User: The target is the Hypervirulence associated protein TUDOR domain-containing protein from Dikarya, possibly just one domain of it: MSSPKYMEGQKVEYHPIGGEHSSRTSTSTGKIIRVITEPDAAGSARVTVNASPHDPRYEIENDNTGKRSAVKEDNIERAIE

The starting antibody Fv is: VH: QVQLQQSRAELARPGASVKMSCKASGYTFMVYAIQWVKQRPGQALEWIGYIFPYNGAAKNNQKFKDKATLTADKSSSTAYMQLSSLTSDDSAVYYCARGLYSSHYWGQGTTLTVSS VL: DIVLTQSPAILSVTPGDSVSLSCRASQSVSRSLHWYQQRSHESPRLLITYASELESGIPSRFSGNGSGTDFTLNINSVETEDFGMYFCQQIHELPLTFGGGTKLEIK

A model of the two together, with the target as the first chain:
Amino acid sequence: MSSPKYMEGQKVEYHPIGGEHSSRTSTSTGKIIRVITEPDAAGSARVTVNASPHDPRYEIENDNTGKRSAVKEDNIERAIE
Amino acid sequence: QVQLQQSRAELARPGASVKMSCKASGYTFMVYAIQWVKQRPGQALEWIGYIFPYNGAAKNNQKFKDKATLTADKSSSTAYMQLSSLTSDDSAVYYCARGLYSSHYWGQGTTLTVSS
Amino acid sequence: DIVLTQSPAILSVTPGDSVSLSCRASQSVSRSLHWYQQRSHESPRLLITYASELESGIPSRFSGNGSGTDFTLNINSVETEDFGMYFCQQIHELPLTFGGGTKLEIK
Repeated sequence: MSSPKYMEGQKVEYHPIGGEHSSRTSTSTGKIIRVITEPDAAGSARVTVNASPHDPRYEIENDNTGKRSAVKEDNIERAIE
Repeated sequence: QVQLQQSRAELARPGASVKMSCKASGYTFMVYAIQWVKQRPGQALEWIGYIFPYNGAAKNNQKFKDKATLTADKSSSTAYMQLSSLTSDDSAVYYCARGLYSSHYWGQGTTLTVSS
Repeated sequence: DIVLTQSPAILSVTPGDSVSLSCRASQSVSRSLHWYQQRSHESPRLLITYASELESGIPSRFSGNGSGTDFTLNINSVETEDFGMYFCQQIHELPLTFGGGTKLEIK
């Protein structure tokens, strides 16, 4: 089953910038406000993401800044809620 | 394409219970919350509550704590709302909508009429 | 609960007029305020999210602004399909709440 690993409303620890293999000490926390499975604009900057059901994007509201950004599944370290 | 198909109109007597359905299609059901809203004729929307299908967690507006029970069945991709101890104040159109933080997809509404 | 007060309750206009609809929150909701349109006998339609972000498929004559407690929905050059109800909604905290609505009607 090729469903997204994370769901709307989950709190997560993630890497907002720098890709999936960034330093472990450089993470943020936030909540998933949208799961994106088709091409769409996302985040506060309205960047188009080329999402699909097999390669979803997660729009996350950062706990500290309140800004929204979309990340790949591999940028999410874990659900924390 | 995403669709939310709600059950047909209900006619009920005071004191009865009804259970309405919201069948989802065109997306992965467990990924999004389903929320429910009430609208009496000519009035604003009232938020009833939501359910997360992936774990069955639900939360109601305190106003509806003893009125509405929200459930979901992942195997049928269907959310349910049961309204109990019906009164004429429960006569309204009830909508389901996908998502808690933004709701692009809405059901067509289920009209409930409660009359003696 | 956060109360959203919309004004005016009824706005009568001629097609081609430009209008502004107000939504005021009883406490700050930051930018977590959405606008919905509801035509007669239809489900709500999401127009604007997060105060000012126009949703896909919504005409550019719609725009929104505001932050904190005071928010405005603008419709430039009203068209006949725009008549109906407009609701604001806050998603800042539970319970989610809606404004009482503004009815946009033909003069």

Where does it sit?

Model: It sits against the target's loop around M7 and E8 and the strands bearing K31 to V35 and R68. The heavy chain (HC) surrounds E8, while the light chain (LC) reaches R68. Antibody residues carry HC or LC here, unprefixed ones are the target's, and numbering is sequential along each chain. All structures and outcomes are computational predictions, and none has been measured.

User: What do HC V31I and HC G99L do in the first round?

Model: Together they rank far worse, and no reliable pose emerges. HC V31 in CDR-H1 normally rests against P4 and V35 and hydrogen-bonds to E8, backbone to backbone, while HC G99 in CDR-H3 grazes E8. Added bulk may crowd this region, but either substitution could be responsible.

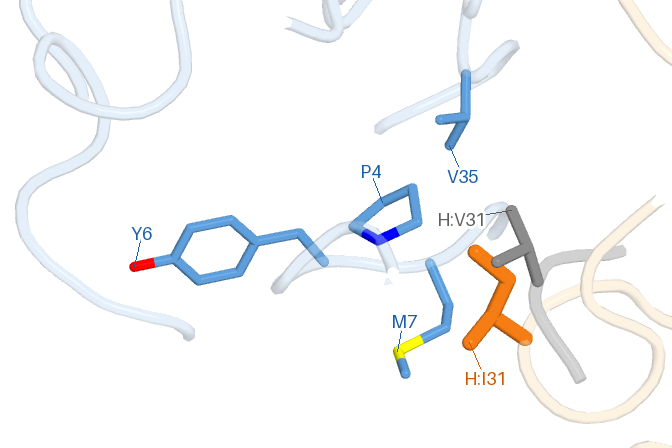
HC V31I is overlaid on the earlier pose near P4, Y6, M7 and V35, with the old side chain gray, the new one orange and target residues blue. These views use one predicted model apiece and draw its polar contacts as dashes; the text counts only contacts that most of the models share.

User: What about HC A33S?

Model: It is predicted to be neutral, so the start remains the working design. Serine hydrogen-bonds to E8, as the alanine's backbone does, but the pose shifts. New contacts, including HC F52 against M7, seem to offset the lost hydrogen bonds from HC V31 to E8 and HC Y32 to V35.

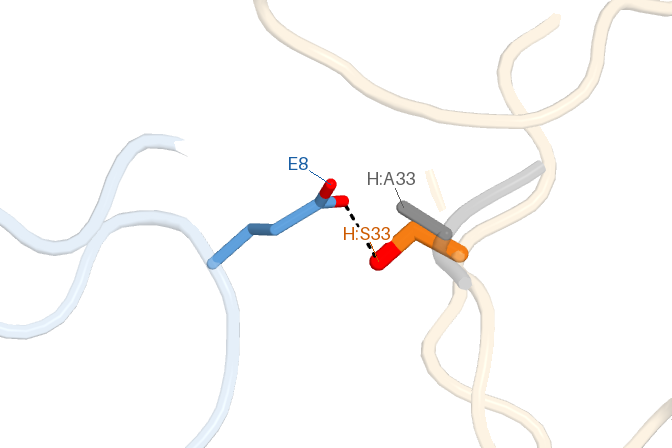
HC A33S is shown beside E8, with the old binder laid onto the new pose.

User: And HC Y54W, in CDR-H2?

Model: The predicted effect is positive, and this becomes the working design. Tyrosine lies against M7. Tryptophan keeps that contact, reaches Q10 and hydrogen-bonds to the backbone of E8. Its broader ring and NH donor plausibly suit this loop.

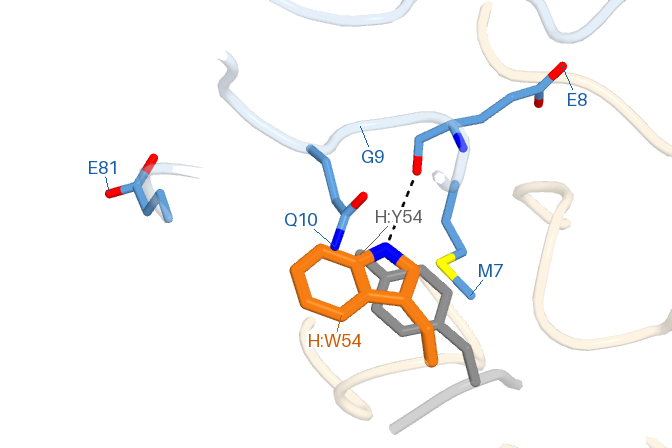
HC Y54W is shown with M7, E8, G9, Q10 and E81.

User: How do HC M30Y, HC F52Y and HC W54T fare together?

Model: They are predicted to be very harmful. HC Y30 trades M7 for S3, and HC Y52 adds hydrogen bonds to the backbone of E8 and G9, but HC T54 only brushes M7 and loses the tryptophan's other contacts. The pose shifts, breaking the backbone bonds from HC V31 and HC A33 to E8. The new bonds apparently cannot compensate.

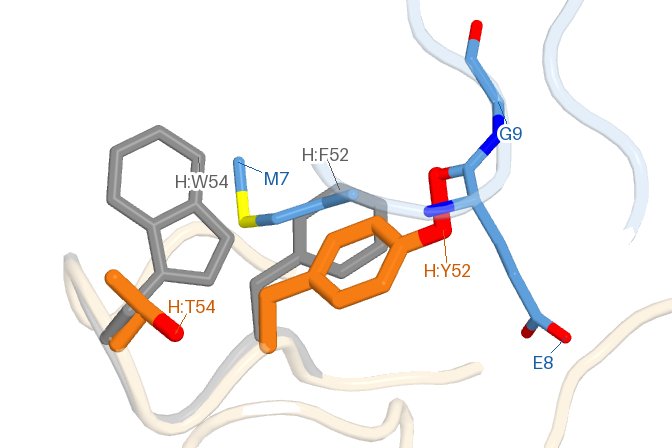
HC F52Y and HC W54T appear near M7, E8 and G9, with the old binder laid onto the new pose.

User: What happens with LC E53I, in CDR-L2?

Model: This variant is expected to be a much weaker binder. Both glutamate and isoleucine lie against R46, so the contacts do not explain the drop. A branched, hydrophobic side chain may be poorly suited to this charged patch.

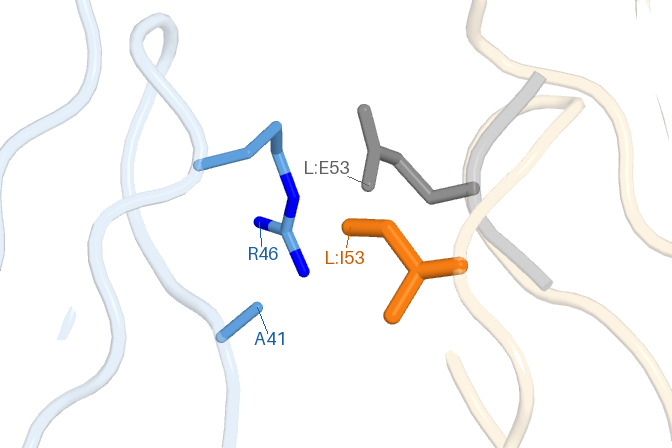
LC E53I is shown with A41 and R46.

User: What does HC A33S do now that HC W54 is present?

Model: This time it ranks worse. Serine again bonds to E8 and the pose shifts. HC V31 gains T37 but loses V35 and its backbone bond to E8, and HC Y32 no longer rests on E8. The same substitution can fare differently when its neighbors change.

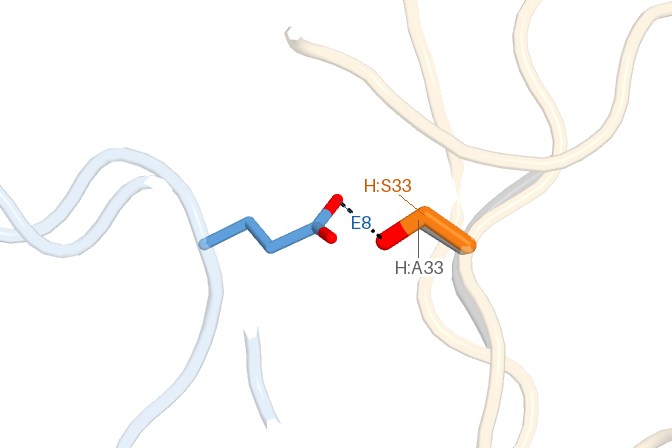
HC A33S appears next to E8, with the old binder overlaid on the new pose.

User: Next come HC Y50W, HC Y105L and LC Y50F.

Model: The set is predicted to be harmless, but brings no gain and is not kept. Neither side chain at HC 50 holds a lasting target contact, and HC Y105 gives up only a faint touch on E38. LC F50 lies against R68 as tyrosine does, suggesting that the hydroxyl is dispensable here.

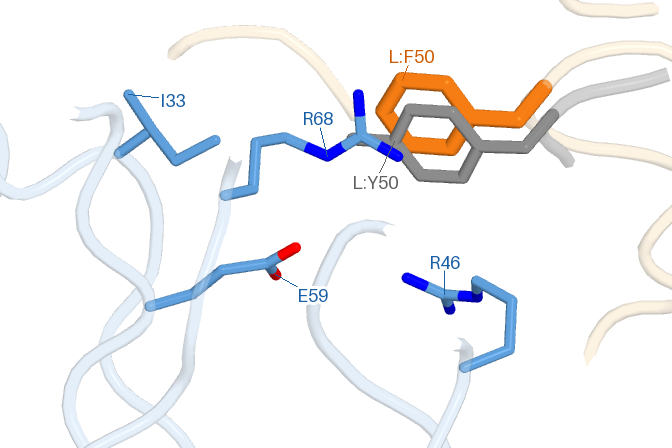
LC Y50F is shown with I33, R46, E59 and R68.

User: What about LC R31D with LC Y50R?

Model: The pair is predicted to be beneficial and joins the working design. LC R50 forms a salt bridge with E61 and still lies against R68, despite their like charges. LC 31, in CDR-L1, has no stable contact before or after, though turning it negative may suit the nearby arginines. HC T28 also gains contact with P4. The credit cannot be divided.

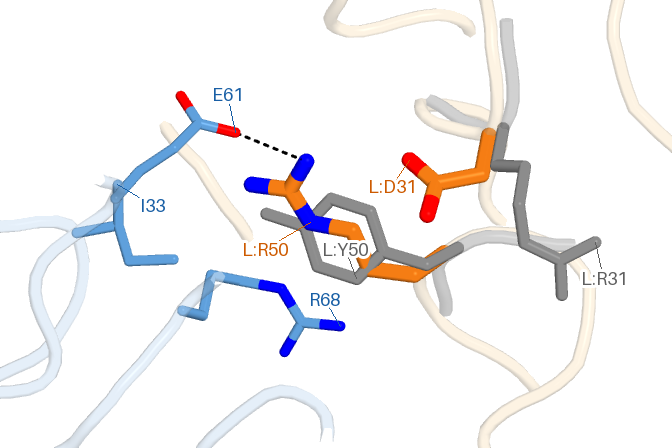
LC Y50R and LC R31D appear with I33, E61 and R68, with the old binder laid onto the new pose.

User: And HC G56D, LC R50Y and LC E53D?

Model: This combination ranks better, and all three carry forward. Restoring LC Y50 gives up the bridge to E61 but removes the positive charge beside R68. LC D53 keeps the glutamate's salt bridge to R46 and loses the one to R68, which now pairs with LC D31. HC F52 gains contact with E8, while HC 56 stays without a lasting partner. Better charge matching around R68 is a plausible explanation.

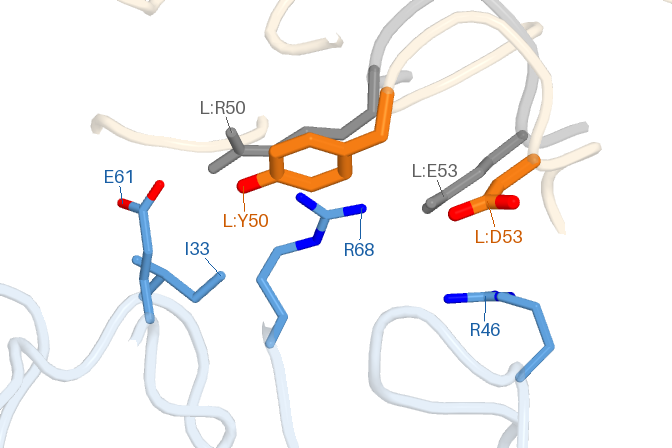
LC R50Y and LC E53D are shown with I33, R46, E61 and R68.

User: How do HC V31N and HC Y32N do?

Model: Their predicted effect is strongly negative. HC N31 keeps most of the valine's contacts but loses M7. HC N32 hydrogen-bonds to E8, yet loses the tyrosine's packing against R34 and V35 and its bond to the V35 backbone. Small polar side chains probably cover this surface too poorly.

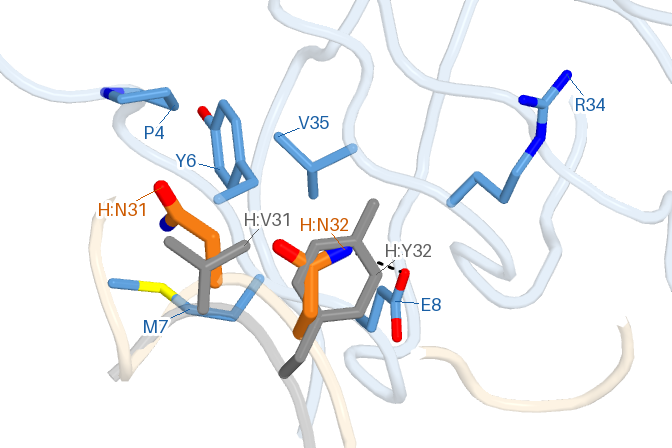
HC V31N and HC Y32N are shown with P4, Y6, M7, E8, R34 and V35.

User: What does LC D31G do alone?

Model: A weaker binder is expected. Glycine cannot replace the aspartate's salt bridge to R68 and makes no lasting contact. Because this substitution stands alone, it supports a contribution from that charge pair.

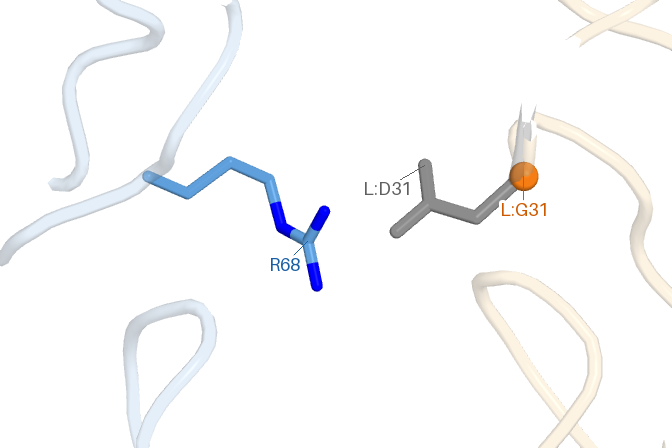
LC D31G is shown beside R68.

User: And LC Y50E?

Model: It is predicted to be highly deleterious. Glutamate lies against R68, as tyrosine does, but forms no salt bridge, and the bridge from LC D31 disappears. A second acid may disturb that pairing while removing the ring's broad surface.

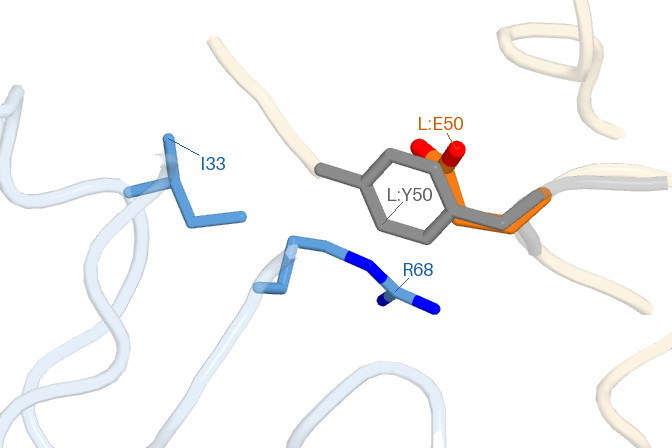
LC Y50E is shown with I33 and R68.

User: What about HC Y32S with HC Y101P?

Model: They rank much worse, with no dependable pose. In the working design, HC Y32 covers E8, R34 and V35, while HC Y101 covers E8, K31 and I33 and bonds to E8 through its backbone. Both rings are removed, and proline has no backbone NH to donate, so several causes are possible.

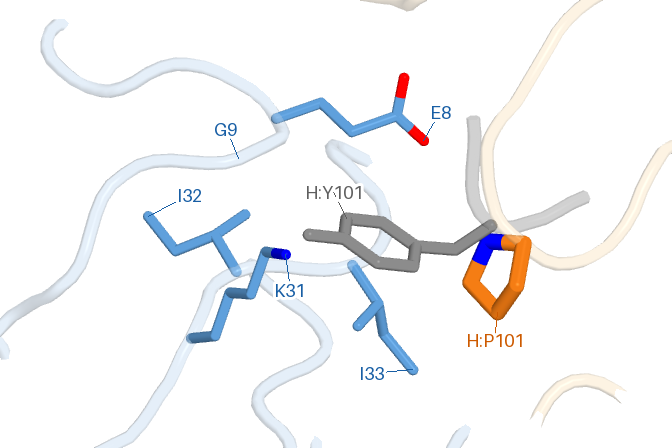
HC Y101P is shown with E8, G9, K31, I32 and I33.

User: How about HC L100A with LC D53G?

Model: These are predicted to be helpful and enter the working design. HC A100 keeps the backbone bond to E8, and HC Y101 gains contact with G9, perhaps because a smaller neighbor lets it settle. LC G53 loses the salt bridge and hardly reaches R46, so that bridge appears dispensable in this combination. Neither substitution is tested alone.

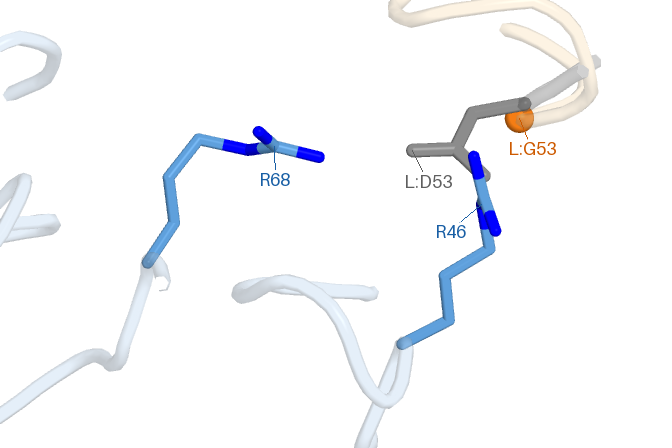
LC D53G is shown with R46 and R68.

User: What follows from HC Y32W and LC Y50R?

Model: The predicted effect is severely negative, and no trustworthy pose is found. They replace the tyrosines that lie against E8, R34 and V35 and against R68. Tryptophan may be too large for HC 32. LC R50 appears in an earlier improvement, but its surroundings have changed, so it cannot be cleared.

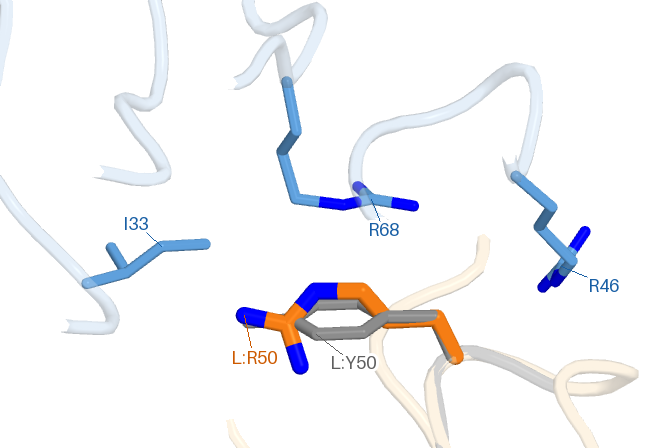
LC Y50R is overlaid on the earlier pose near I33, R46 and R68.

User: And HC Y32E, HC F52L and HC Y101G?

Model: This variant ranks far worse and has no credible pose. All three original rings touch E8, with HC F52 and HC Y101 also covering G9. Removing them probably strips away much of the packing, and the new glutamate may repel E8.

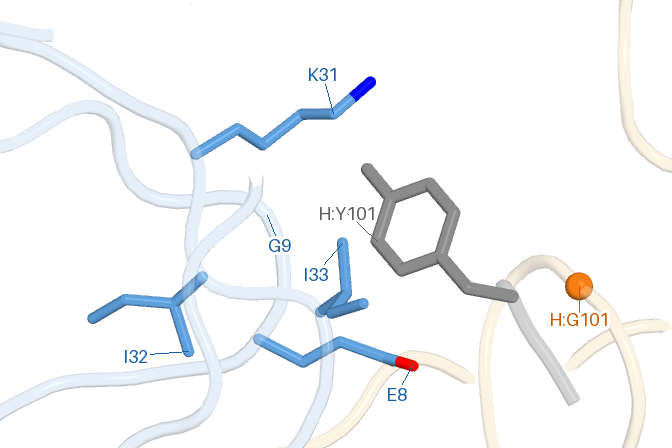
HC Y101G is overlaid on the earlier pose near E8, G9, K31, I32 and I33.

User: What about HC A33R with HC A100R?

Model: A far weaker binder is expected, and the pose cannot be placed reliably. Both alanines hydrogen-bond to E8 through their backbones. Arginine complements glutamate in charge, but two such long side chains may not fit around it.

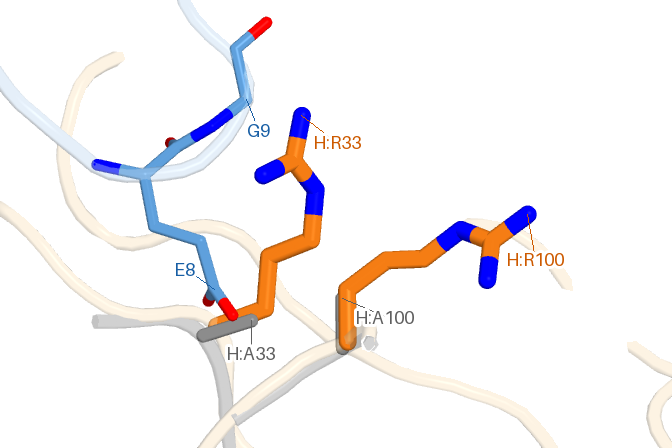
HC A33R and HC A100R are overlaid on the earlier pose near E8 and G9.

User: Which design comes out best overall?

Model: The working design from the round with HC L100A and LC D53G ranks far better than the start, with a confidently predicted interface. Its net substitutions are HC Y54W, HC G56D, HC L100A, LC R31D and LC E53G.

Its sequence is: VH: QVQLQQSRAELARPGASVKMSCKASGYTFMVYAIQWVKQRPGQALEWIGYIFPWNDAAKNNQKFKDKATLTADKSSSTAYMQLSSLTSDDSAVYYCARGAYSSHYWGQGTTLTVSS VL: DIVLTQSPAILSVTPGDSVSLSCRASQSVSDSLHWYQQRSHESPRLLITYASGLESGIPSRFSGNGSGTDFTLNINSVETEDFGMYFCQQIHELPLTFGGGTKLEIK

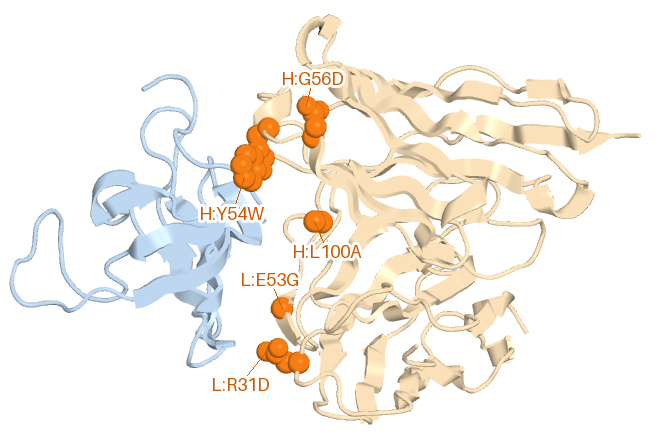
The whole final complex shows the target in pale blue, the binder in pale orange and side chains that differ from the start as orange spheres.

User: What does this target want from a binder?

Model: The predictions favor an interface centered on E8, held by backbone hydrogen bonds from HC V31, HC A33 and HC A100, with compact side chains at those positions. Around it they favor aromatic rings: HC Y32 against R34 and V35, HC F52 against G9, HC Y101 against K31 and I33, and HC W54 against M7 and Q10. Only the tryptophan among these is supported by a single substitution. At R68, they favor an acid at LC 31 and an aromatic ring at LC 50, while LC 53 can be as small as glycine.

They disfavor glutamate at LC 50, isoleucine at LC 53 and, once HC W54 is present, serine at HC 33. They also argue against combinations that add bulk close to E8, replace HC Y32 or strip away the surrounding rings, even when these offer a new hydrogen bond or an opposite charge.